Our target is dynactin subunit 6 from a fish of the group Euteleosteomorpha, part of the dynactin complex that assists the motor dynein. Our binder is a helical minibinder of 67 residues.

Target sequence: MDQGLCFRVNTLAAYIEANRLAPKLFEEPAVHSSAVISERCQMGSDSIIGEKCQIADKTSIKRATIGNYTSIKEKVKVANSIIMHHVTIEEGCNIQGSVICSNTVIGRGADLKYCLVGNGQRIDPESERTNEVIVGTDQLMEI

Starting binder: PEEEEEAIRLLRRILREVMEALGFDDEEVEEVVKVIIEAFKENKGDFEIAIPIIITFIRLLIRKKSQ

Predicted complex (target, then binder):
């Protein structure tokens, strides 16, 4: 009897990465018309910005999806990430390879890499988090 | 084994919350969750590997839906 599912992460990752690198897609960022984007924002062609977002000066957003009603303050860098709805990312944060759930506030100067941040979280300023799932203490104790 | 299963349950819950908030229906959510959970197991629960896969897959689906 043949097992129908045999994936290795290297194979799956290569497949997904090849799709991301599909040839010659130089598309404009998909920015909703109601979003307010400051003139000095670096927006990658592979980025999506939702409704009524506010993106401040000196920001860099590359290969990222930004949900609705989200505020990104000055000097924030976001790359390879998904930022959900009603999120506030305070000045100077660096967000890489992370998923930030709705209603979350990322404190000033935080540095997050490969993190899943749950709904309604508040990340302390200057926090440095890597390779974490950040949820409420209630859920942490359940584990 | 029990510890890994609890991490998988947490990951599944967060994935569903994220995708539902992005407007994906139940069928789309289950498809992504299935792929991600298997990638997670293949890599012994390393989030540094699993999260980029989550992000890539969800963003691909978002692009297909908008175009």
């Amino acid at each position: 009897m043949d097992q129908g599912l045999c994936f290795r992460v290297n194979t799956l990752a290569a497949y997904i990465e090849a799709n991301r690198l599909a040839p010659k897609l130089f598309e404009e960022p998909a920015v909703h018309s109601s979003a307010v984007i400051s003139e000095r924002c670096q927006m990658g062609s592979d980025s999506i910005i939702g409704e009524k977002c506010q993106i401040a000066d000196k920001t860099s957003i590359k290969r990222a999806t930004i949900g609705n009603y989200t505020s990104i303050k000055e000097k924030v860098k976001v790359a390879n990430s998904i930022i959900m709805h009603h999120v506030t990312i305070e000045e100077g944060c660096n967000i890489q390879g992370s998923v930030i759930c709705s209603n979350t506030v990322i404190g000033r100067g935080a540095d997050l890499k490969y993190c899943l941040v749950g709904n309604g979280q508040r990340i302390d300023p200057e926090s440095e988090r890597t390779n974490e799932v950040i949820v409420g203490t209630d859920q942490l104790m359940e584990i | 084994p029990e510890e890994e299963e609890e991490a998988i349950r947490l990951l599944r819950r967060i994935l569903r919350e994220v995708m539902e908030a992005l407007g994906f229906d139940d069928e789309e959510v289950e498809e992504v969750v299935k792929v991600i959970i298997e990638a997670f197991k293949e890599n012994k629960g390393d989030f540094e590997i699993a999260i980029p896969i989550i992000i890539t897959f969800i963003r691909l689906l978002i692009r297909k839906k908008s175009q």

The site lies mainly across the target's strands and adjoining loops, where hydrophobic I82, M84, V99, L116 and V133 sit among more polar residues such as T65, Y114 and N131. The binder meets it with its first and third helices. Nothing here is measured: the structures are modelled, and each outcome comes from comparing predicted interfaces. Mutations are always in the binder, and each mutant is built on the best design so far, which we call the baseline.

## Mutant 1: V35F/I55D

Binder V35, in helix 2, has no lasting contact with the target, while I55, in helix 3, nestles against target N80, S81, I82, G97, S98 and V99. With V35F/I55D, predicted affinity falls sharply. No reliable bound structure emerges. Burying a charge in that snug patch is a likely cause, though the bulkier F35 could also contribute.

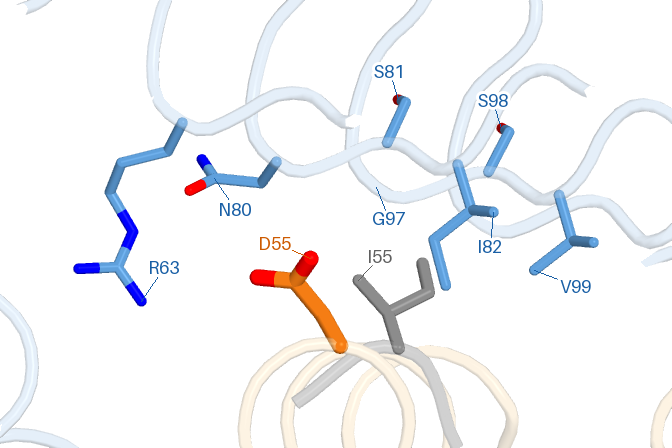
I55D beside target I82, S98 and V99, with the old side chain gray, the new one orange and the target's residues blue. The close-ups each come from a single predicted structure, whose polar contacts are dashed; a bond that most other predictions lack is treated as absent in the text.

## Mutant 2: A39S/I62V

Binder A39, in helix 2, grazes target V9, and I62, in helix 3, grazes target I48 and T65. After A39S/I62V, the computed affinity is about the same. S39 brushes target T11, V62 still brushes I48, and binder E17 gains a hydrogen bond to target N119. Modest changes at the fringe seem to matter little, and we keep the baseline.

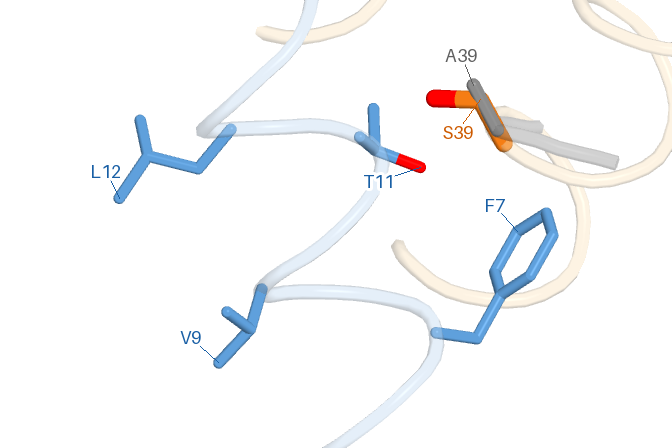
A39S near target V9 and T11.

## Mutant 3: E4M/I51M

Binder E4, in helix 1, makes no stable contact, whereas I51, in helix 3, lies against target Y114, C115 and L116. Introducing E4M/I51M increases the predicted affinity, and both mutations are carried forward. M51 keeps Y114 and reaches target S98 and V99, while binder F47 gains contact with Y114. M4 stays out of the interface, so the longer, flexible methionine at 51 is the likelier contributor, although it is not tested alone.

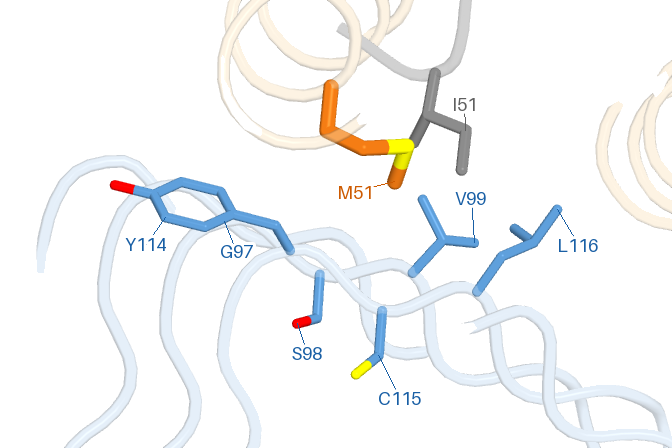
I51M among target S98, V99, Y114 and L116.

## Mutant 4: F24I/P52R/F57I

Binder F24 is in a loop, clear of the target. In helix 3, P52 rests on target Y114, and F57 on target L12 and I16. For F24I/P52R/F57I, the predicted call is no real difference. R52 hydrogen-bonds to Y114, and neither new isoleucine engages the target. Binder F47 and M51 gain target L116, while E48 loses its backbone bond to target N131. Gains and losses may cancel, and the baseline stands.

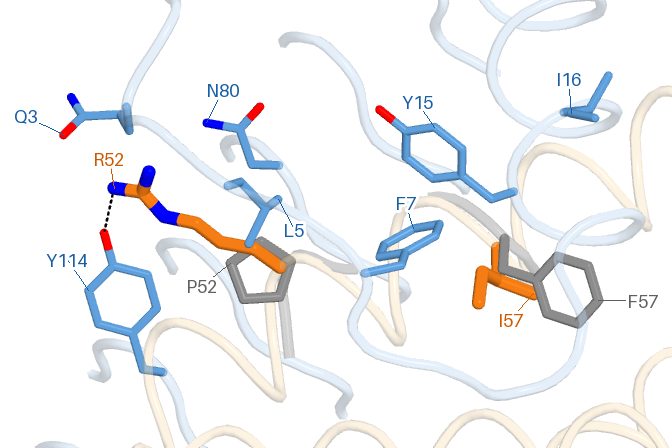
P52R and F57I with target Y114, Y15 and I16.

## Mutant 5: I14V/L61M

Binder I14, in helix 1, presses against target L116; L61, in helix 3, has no regular partner. Set against the baseline, I14V/L61M is predicted to be inferior. V14 only skims target C101, and M61 adds no contact. The shorter valine may give up useful hydrophobic packing, but we cannot separate that from the effect of L61M.

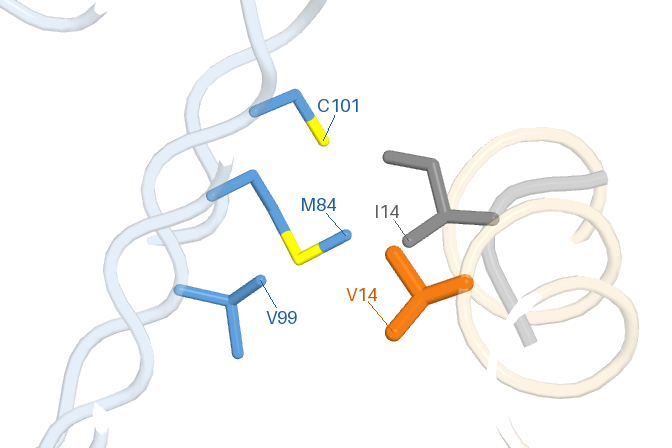
I14V near target M84, V99 and C101, with the old binder laid onto the new pose.

## Mutant 6: D25E/I55K

Binder D25 is a loop residue without stable contacts, and I55 fills the patch around target I82 and V99. The D25E/I55K variant is expected to bind far less strongly. It has no trustworthy docked arrangement. Since D25E is conservative, and mutants with either charge at 55 fare badly, we infer that this patch wants a nonpolar side chain.

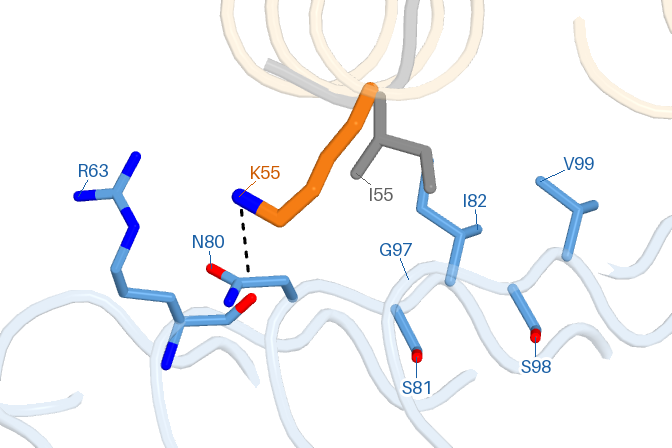
I55K beside target N80, I82, S98 and V99.

## Mutant 7: L10M/E31Y

Binder L10, in helix 1, sits against target V133, and E31, in helix 2, lightly touches target F7. In the event of L10M/E31Y, we expect affinity to drop steeply. M10 keeps V133 and adds target L140, Y31 finds no partner, and binder P52 loses target Y114. These small contact changes do not explain so large a drop.

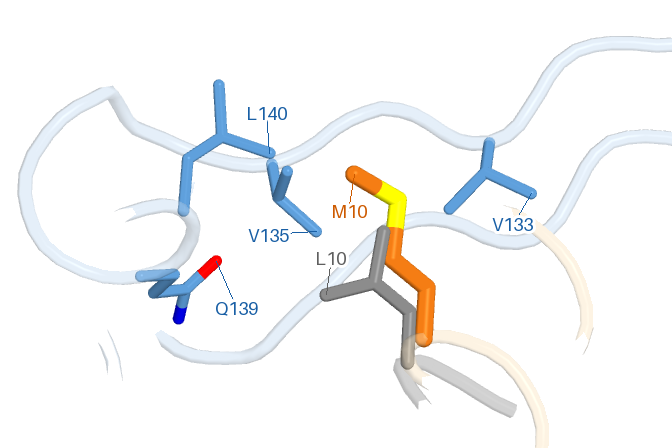
L10M near target V133, V135 and L140.

## Mutant 8: L10E/F57I

Binder L10 covers target V133, and F57 leans on target L12 and I16. After L10E/F57I, the modelled affinity is lower. E10 only brushes target V133 and V135, and I57 loses its partners. F57I was tolerated in mutant 4, so suspicion falls on the glutamate, whose charge is a poor match for valines.

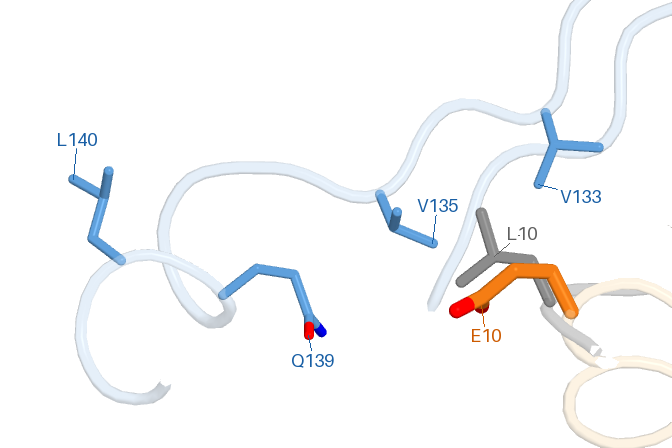
L10E facing target V133 and V135.

## Mutant 9: E17Q/E28Q

Binder E17, in helix 1, just reaches target N119, while binder E28, in helix 2, has no lasting contact. Introducing E17Q/E28Q raises the predicted affinity, making this our new baseline. Q17 still only grazes N119, and Q28 remains free, so the contacts offer no explanation. Removing negative charge from an acidic binder might help, but that is conjecture.

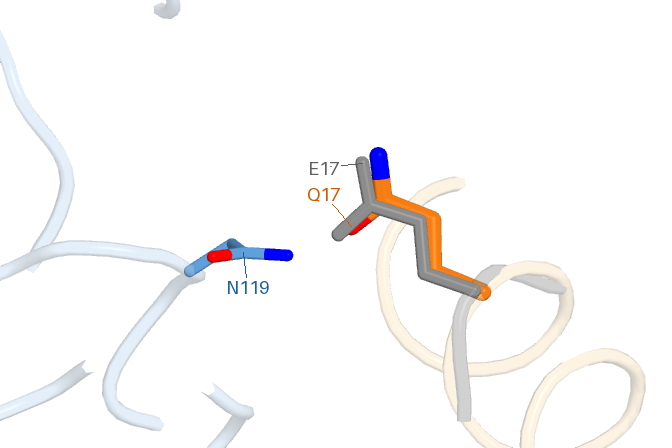
E17Q next to target N119.

## Mutant 10: A21E/K34R/E48K

Binder A21, in helix 1, hydrogen-bonds through its backbone to target H85. K34, in helix 2, has no partner, and E48, in helix 3, lies along target Y114. For A21E/K34R/E48K, the computed call is better, and we keep all three.

E21 gives up the H85 bond but lies against target M84 and hydrogen-bonds to S102. K48 retains Y114 and makes a backbone bond to target N131, while R34 stays free. Binder R63 also bonds to the backbone of target D46. Glutamate plausibly suits position 21 by offering both a carbon stem and a polar tip, though the credit belongs to the set.

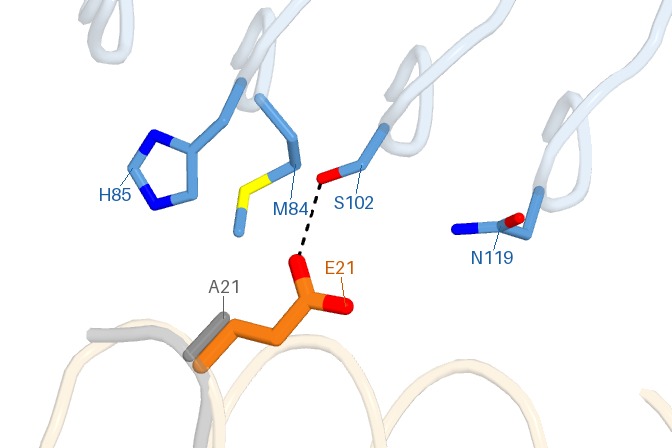
A21E near target M84, H85 and S102.

## Mutant 11: F47M/I62D

In helix 3, binder F47 contacts target Y114, N131 and V133, while I62 skims target I48 and T65. Against the baseline, F47M/I62D is essentially indistinguishable in predicted binding, so we do not adopt it. M47 keeps N131 and V133 but loses Y114, and binder M51 gains target L116. D62 skims the same residues as before, and its charge is probably tolerated because it sits at the edge.

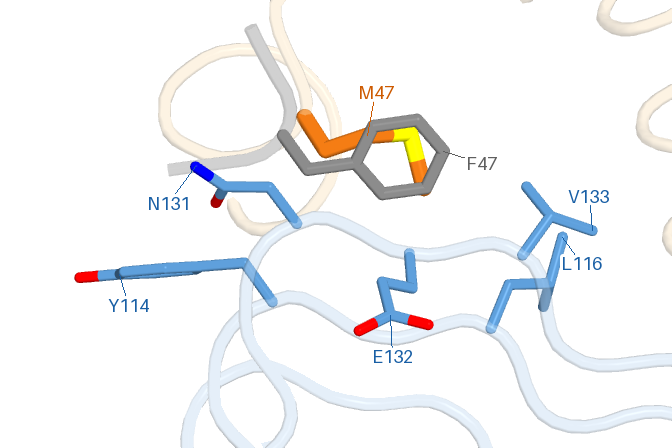
F47M beside target Y114, N131 and V133.

## Mutant 12: I14G/V18A/V35Q

Binder I14 and V18, in helix 1, meet target L116 and M84 respectively, and V35 now touches target L12. The I14G/V18A/V35Q variant is predicted to bind much more weakly. A18 still reaches M84, but G14 and Q35 have no stable contacts, and the binder shifts on the target. Stripping several hydrophobic side chains at once probably removes too much support, and glycine may also loosen the helix.

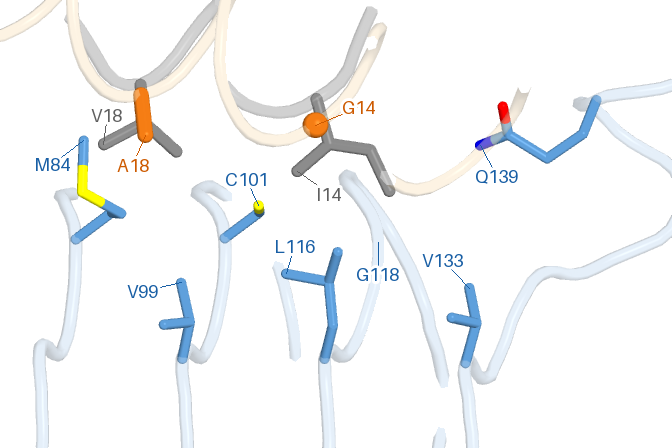
I14G and V18A facing target M84 and L116.

## Mutant 13: I14G/R63A

Binder I14 rests on target L116. Binder R63, in helix 3, hydrogen-bonds to the backbone of target L25 and D46 and lies against D46 and I48. With I14G/R63A, affinity is expected to stay roughly put. A63 loses its contacts, and G14 only brushes target C101 and L116. The binder moves, bringing its L15 onto L116 and its Q17 onto target N119, which may compensate. Neither original side chain is indispensable here, but the baseline stays.

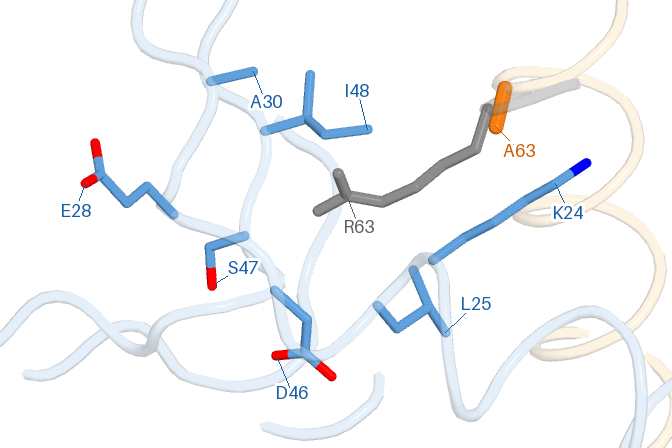
R63A near target L25, D46 and I48.

## Mutant 14: I8A/F47M/I58W

Binder I8, in helix 1, has no stable target contact. In helix 3, F47 meets target Y114, N131 and V133, and I58 meets target I82. After I8A/F47M/I58W, the predicted affinity is much lower. M47 keeps N131 and V133, W58 spans target I82 and V99, and A8 remains free. Binder T56 and L60 lose target I16 and N19 respectively. The contacts single out no culprit, and F47M was tolerated in mutant 11.

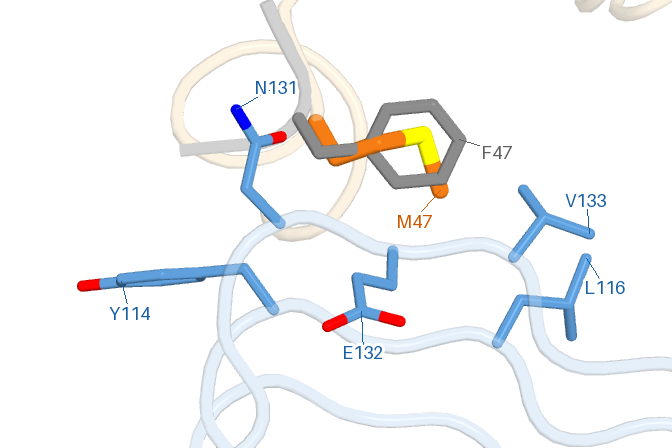
F47M with target Y114, N131, E132 and V133.

## Mutant 15: L15A/I58W

Binder L15, in helix 1, has no regular partner in the baseline, and I58 touches target I82. Introducing L15A/I58W increases the computed affinity, and both mutations go forward. W58 stays on I82, and A15 makes no contact. Binder L11 and M51 gain target L116, although M51 leaves S98 and V99, and binder R59 bonds to the backbone of target R63.

Perhaps the small alanine makes room for the large tryptophan, letting the helices settle differently. Given mutant 14, the effect of I58W seems to depend on its companions.

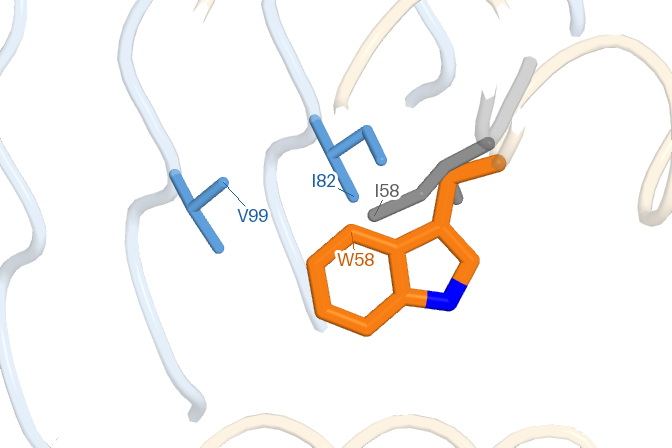
I58W beside target I82 and V99.

## Mutant 16: R13V/I14G

In helix 1, binder R13 hydrogen-bonds to the backbone of target Q139 and forms a salt bridge with E142, while I14 contacts target L116. For R13V/I14G, the predicted call is worse. Both replacements make only glancing contacts, and the binder shifts, pulling its L11 and M51 off L116 and its V18 off target M84. Valine cannot supply arginine's polar bonds, which probably compounds the lost packing.

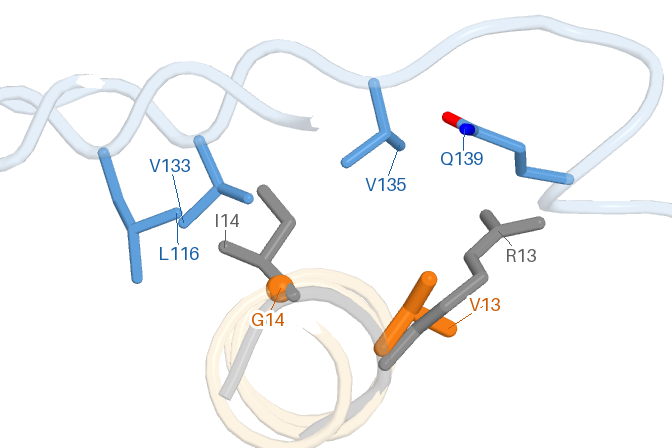
R13V and I14G near target L116, V135 and Q139, with the old binder laid onto the new pose.

## Mutant 17: F57T/R63W

Binder F57 now touches target F7. Binder R63 bonds to the backbone of target L25 and E28 and lies against L25, F26 and I48. Compared with the baseline, F57T/R63W is far inferior in modelled binding. T57 has no partner, W63 keeps L25 and F26 without the hydrogen bonds, and binder L60 loses F26. Earlier mutants tolerated losing F57 or R63, so the trouble may be tryptophan's bulk, threonine's poor fit in a helix, or the combined loss.

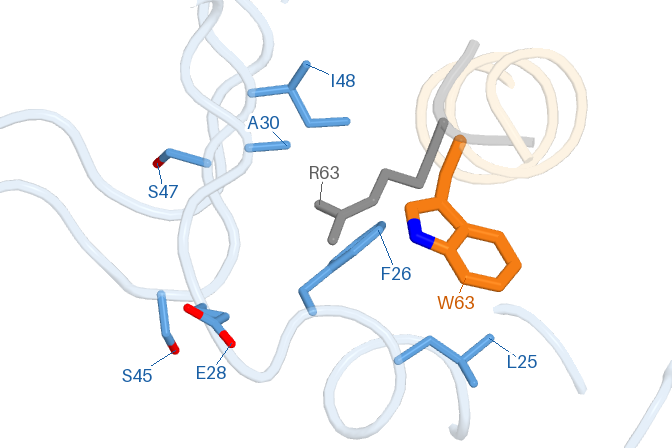
R63W against target L25, F26 and E28.

## Mutant 18: I14G/F47M/K64M

Binder I14 contacts target L116, F47 covers target N131, E132 and V133, and K64, in helix 3, is free. The I14G/F47M/K64M variant is expected to bind far less strongly. G14 only grazes target L116 and V135, M47 retains just N131, and M64 adds no contact. The binder shifts, and its V18 leaves target M84. I14G and F47M have each been tolerated in other company, so thinning both hydrophobic contacts together may be too much.

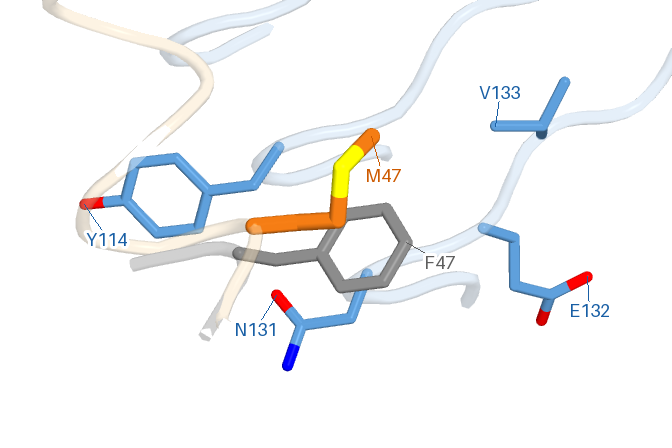
F47M near target N131, E132 and V133, with the old binder laid onto the new pose.

## Mutant 19: L10E/I14G

Binder L10 and I14, a helical turn apart, cover target V133 and L116. In the event of L10E/I14G, predicted affinity falls a long way. The binder repositions, with E10 hydrogen-bonding to target N119 and touching V135, and G14 skimming M84 and N119. Binder E21 loses its bond to target S102, and L22 leaves M84. The new polar bonds apparently cannot replace the hydrophobic face of helix 1.

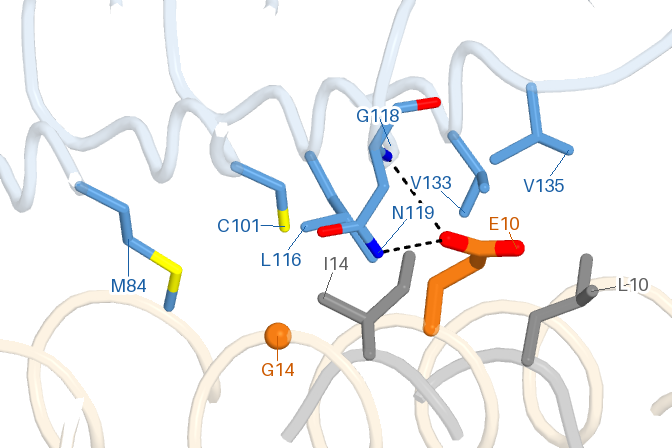
L10E and I14G near target L116, N119, V133 and V135.

## What this target wants

The best design overall is mutant 15, which carries E4M/L15A/E17Q/A21E/E28Q/K34R/E48K/I51M/I58W. It has a confidently modelled interface and is predicted to bind far better than the starting design.

Final binder: PEEMEEAIRLLRRIARQVMEELGFDDEQVEEVVRVIIEAFKENKGDFKIAMPIIITFWRLLIRKKSQ

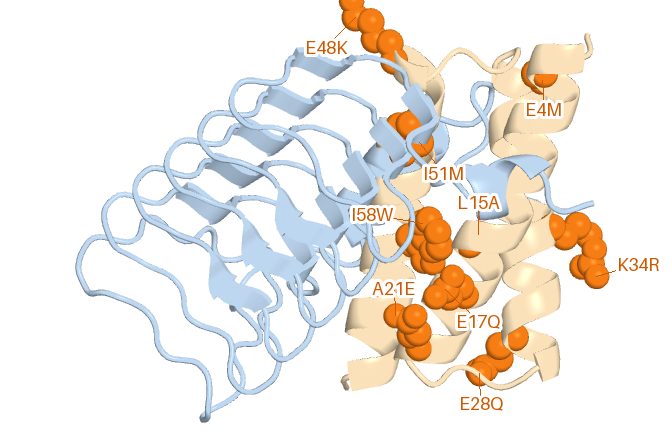
The final complex, with the target pale blue, the binder pale orange and the side chains that differ from the start as orange spheres.

The predictions favor a hydrophobic center on helix 3: binder I55 against target I82 and V99, M51 against Y114 and L116, and F47 by V133. They favor W58 over target I82 when it comes with A15. On helix 1 they favor aliphatic side chains, with binder L10 on target V133, L11 and I14 on L116, and V18 and L22 on M84.

Around that center, the favored design has long polar side chains. Binder R13 reaches target Q139 and E142, E21 reaches S102, and R59, never mutated here, bonds to T65 and nearby backbone. Binder positions 39 and 62 appear more forgiving.

The predictions argue against charge at binder position 55, against replacing L10 with glutamate or methionine, and against pairing T57 with W63. They also disfavor shrinking I14, especially while weakening other contacts. Since the mutations all come in groups, these preferences are inferences, and the safest is to keep the hydrophobic center intact and explore around its rim.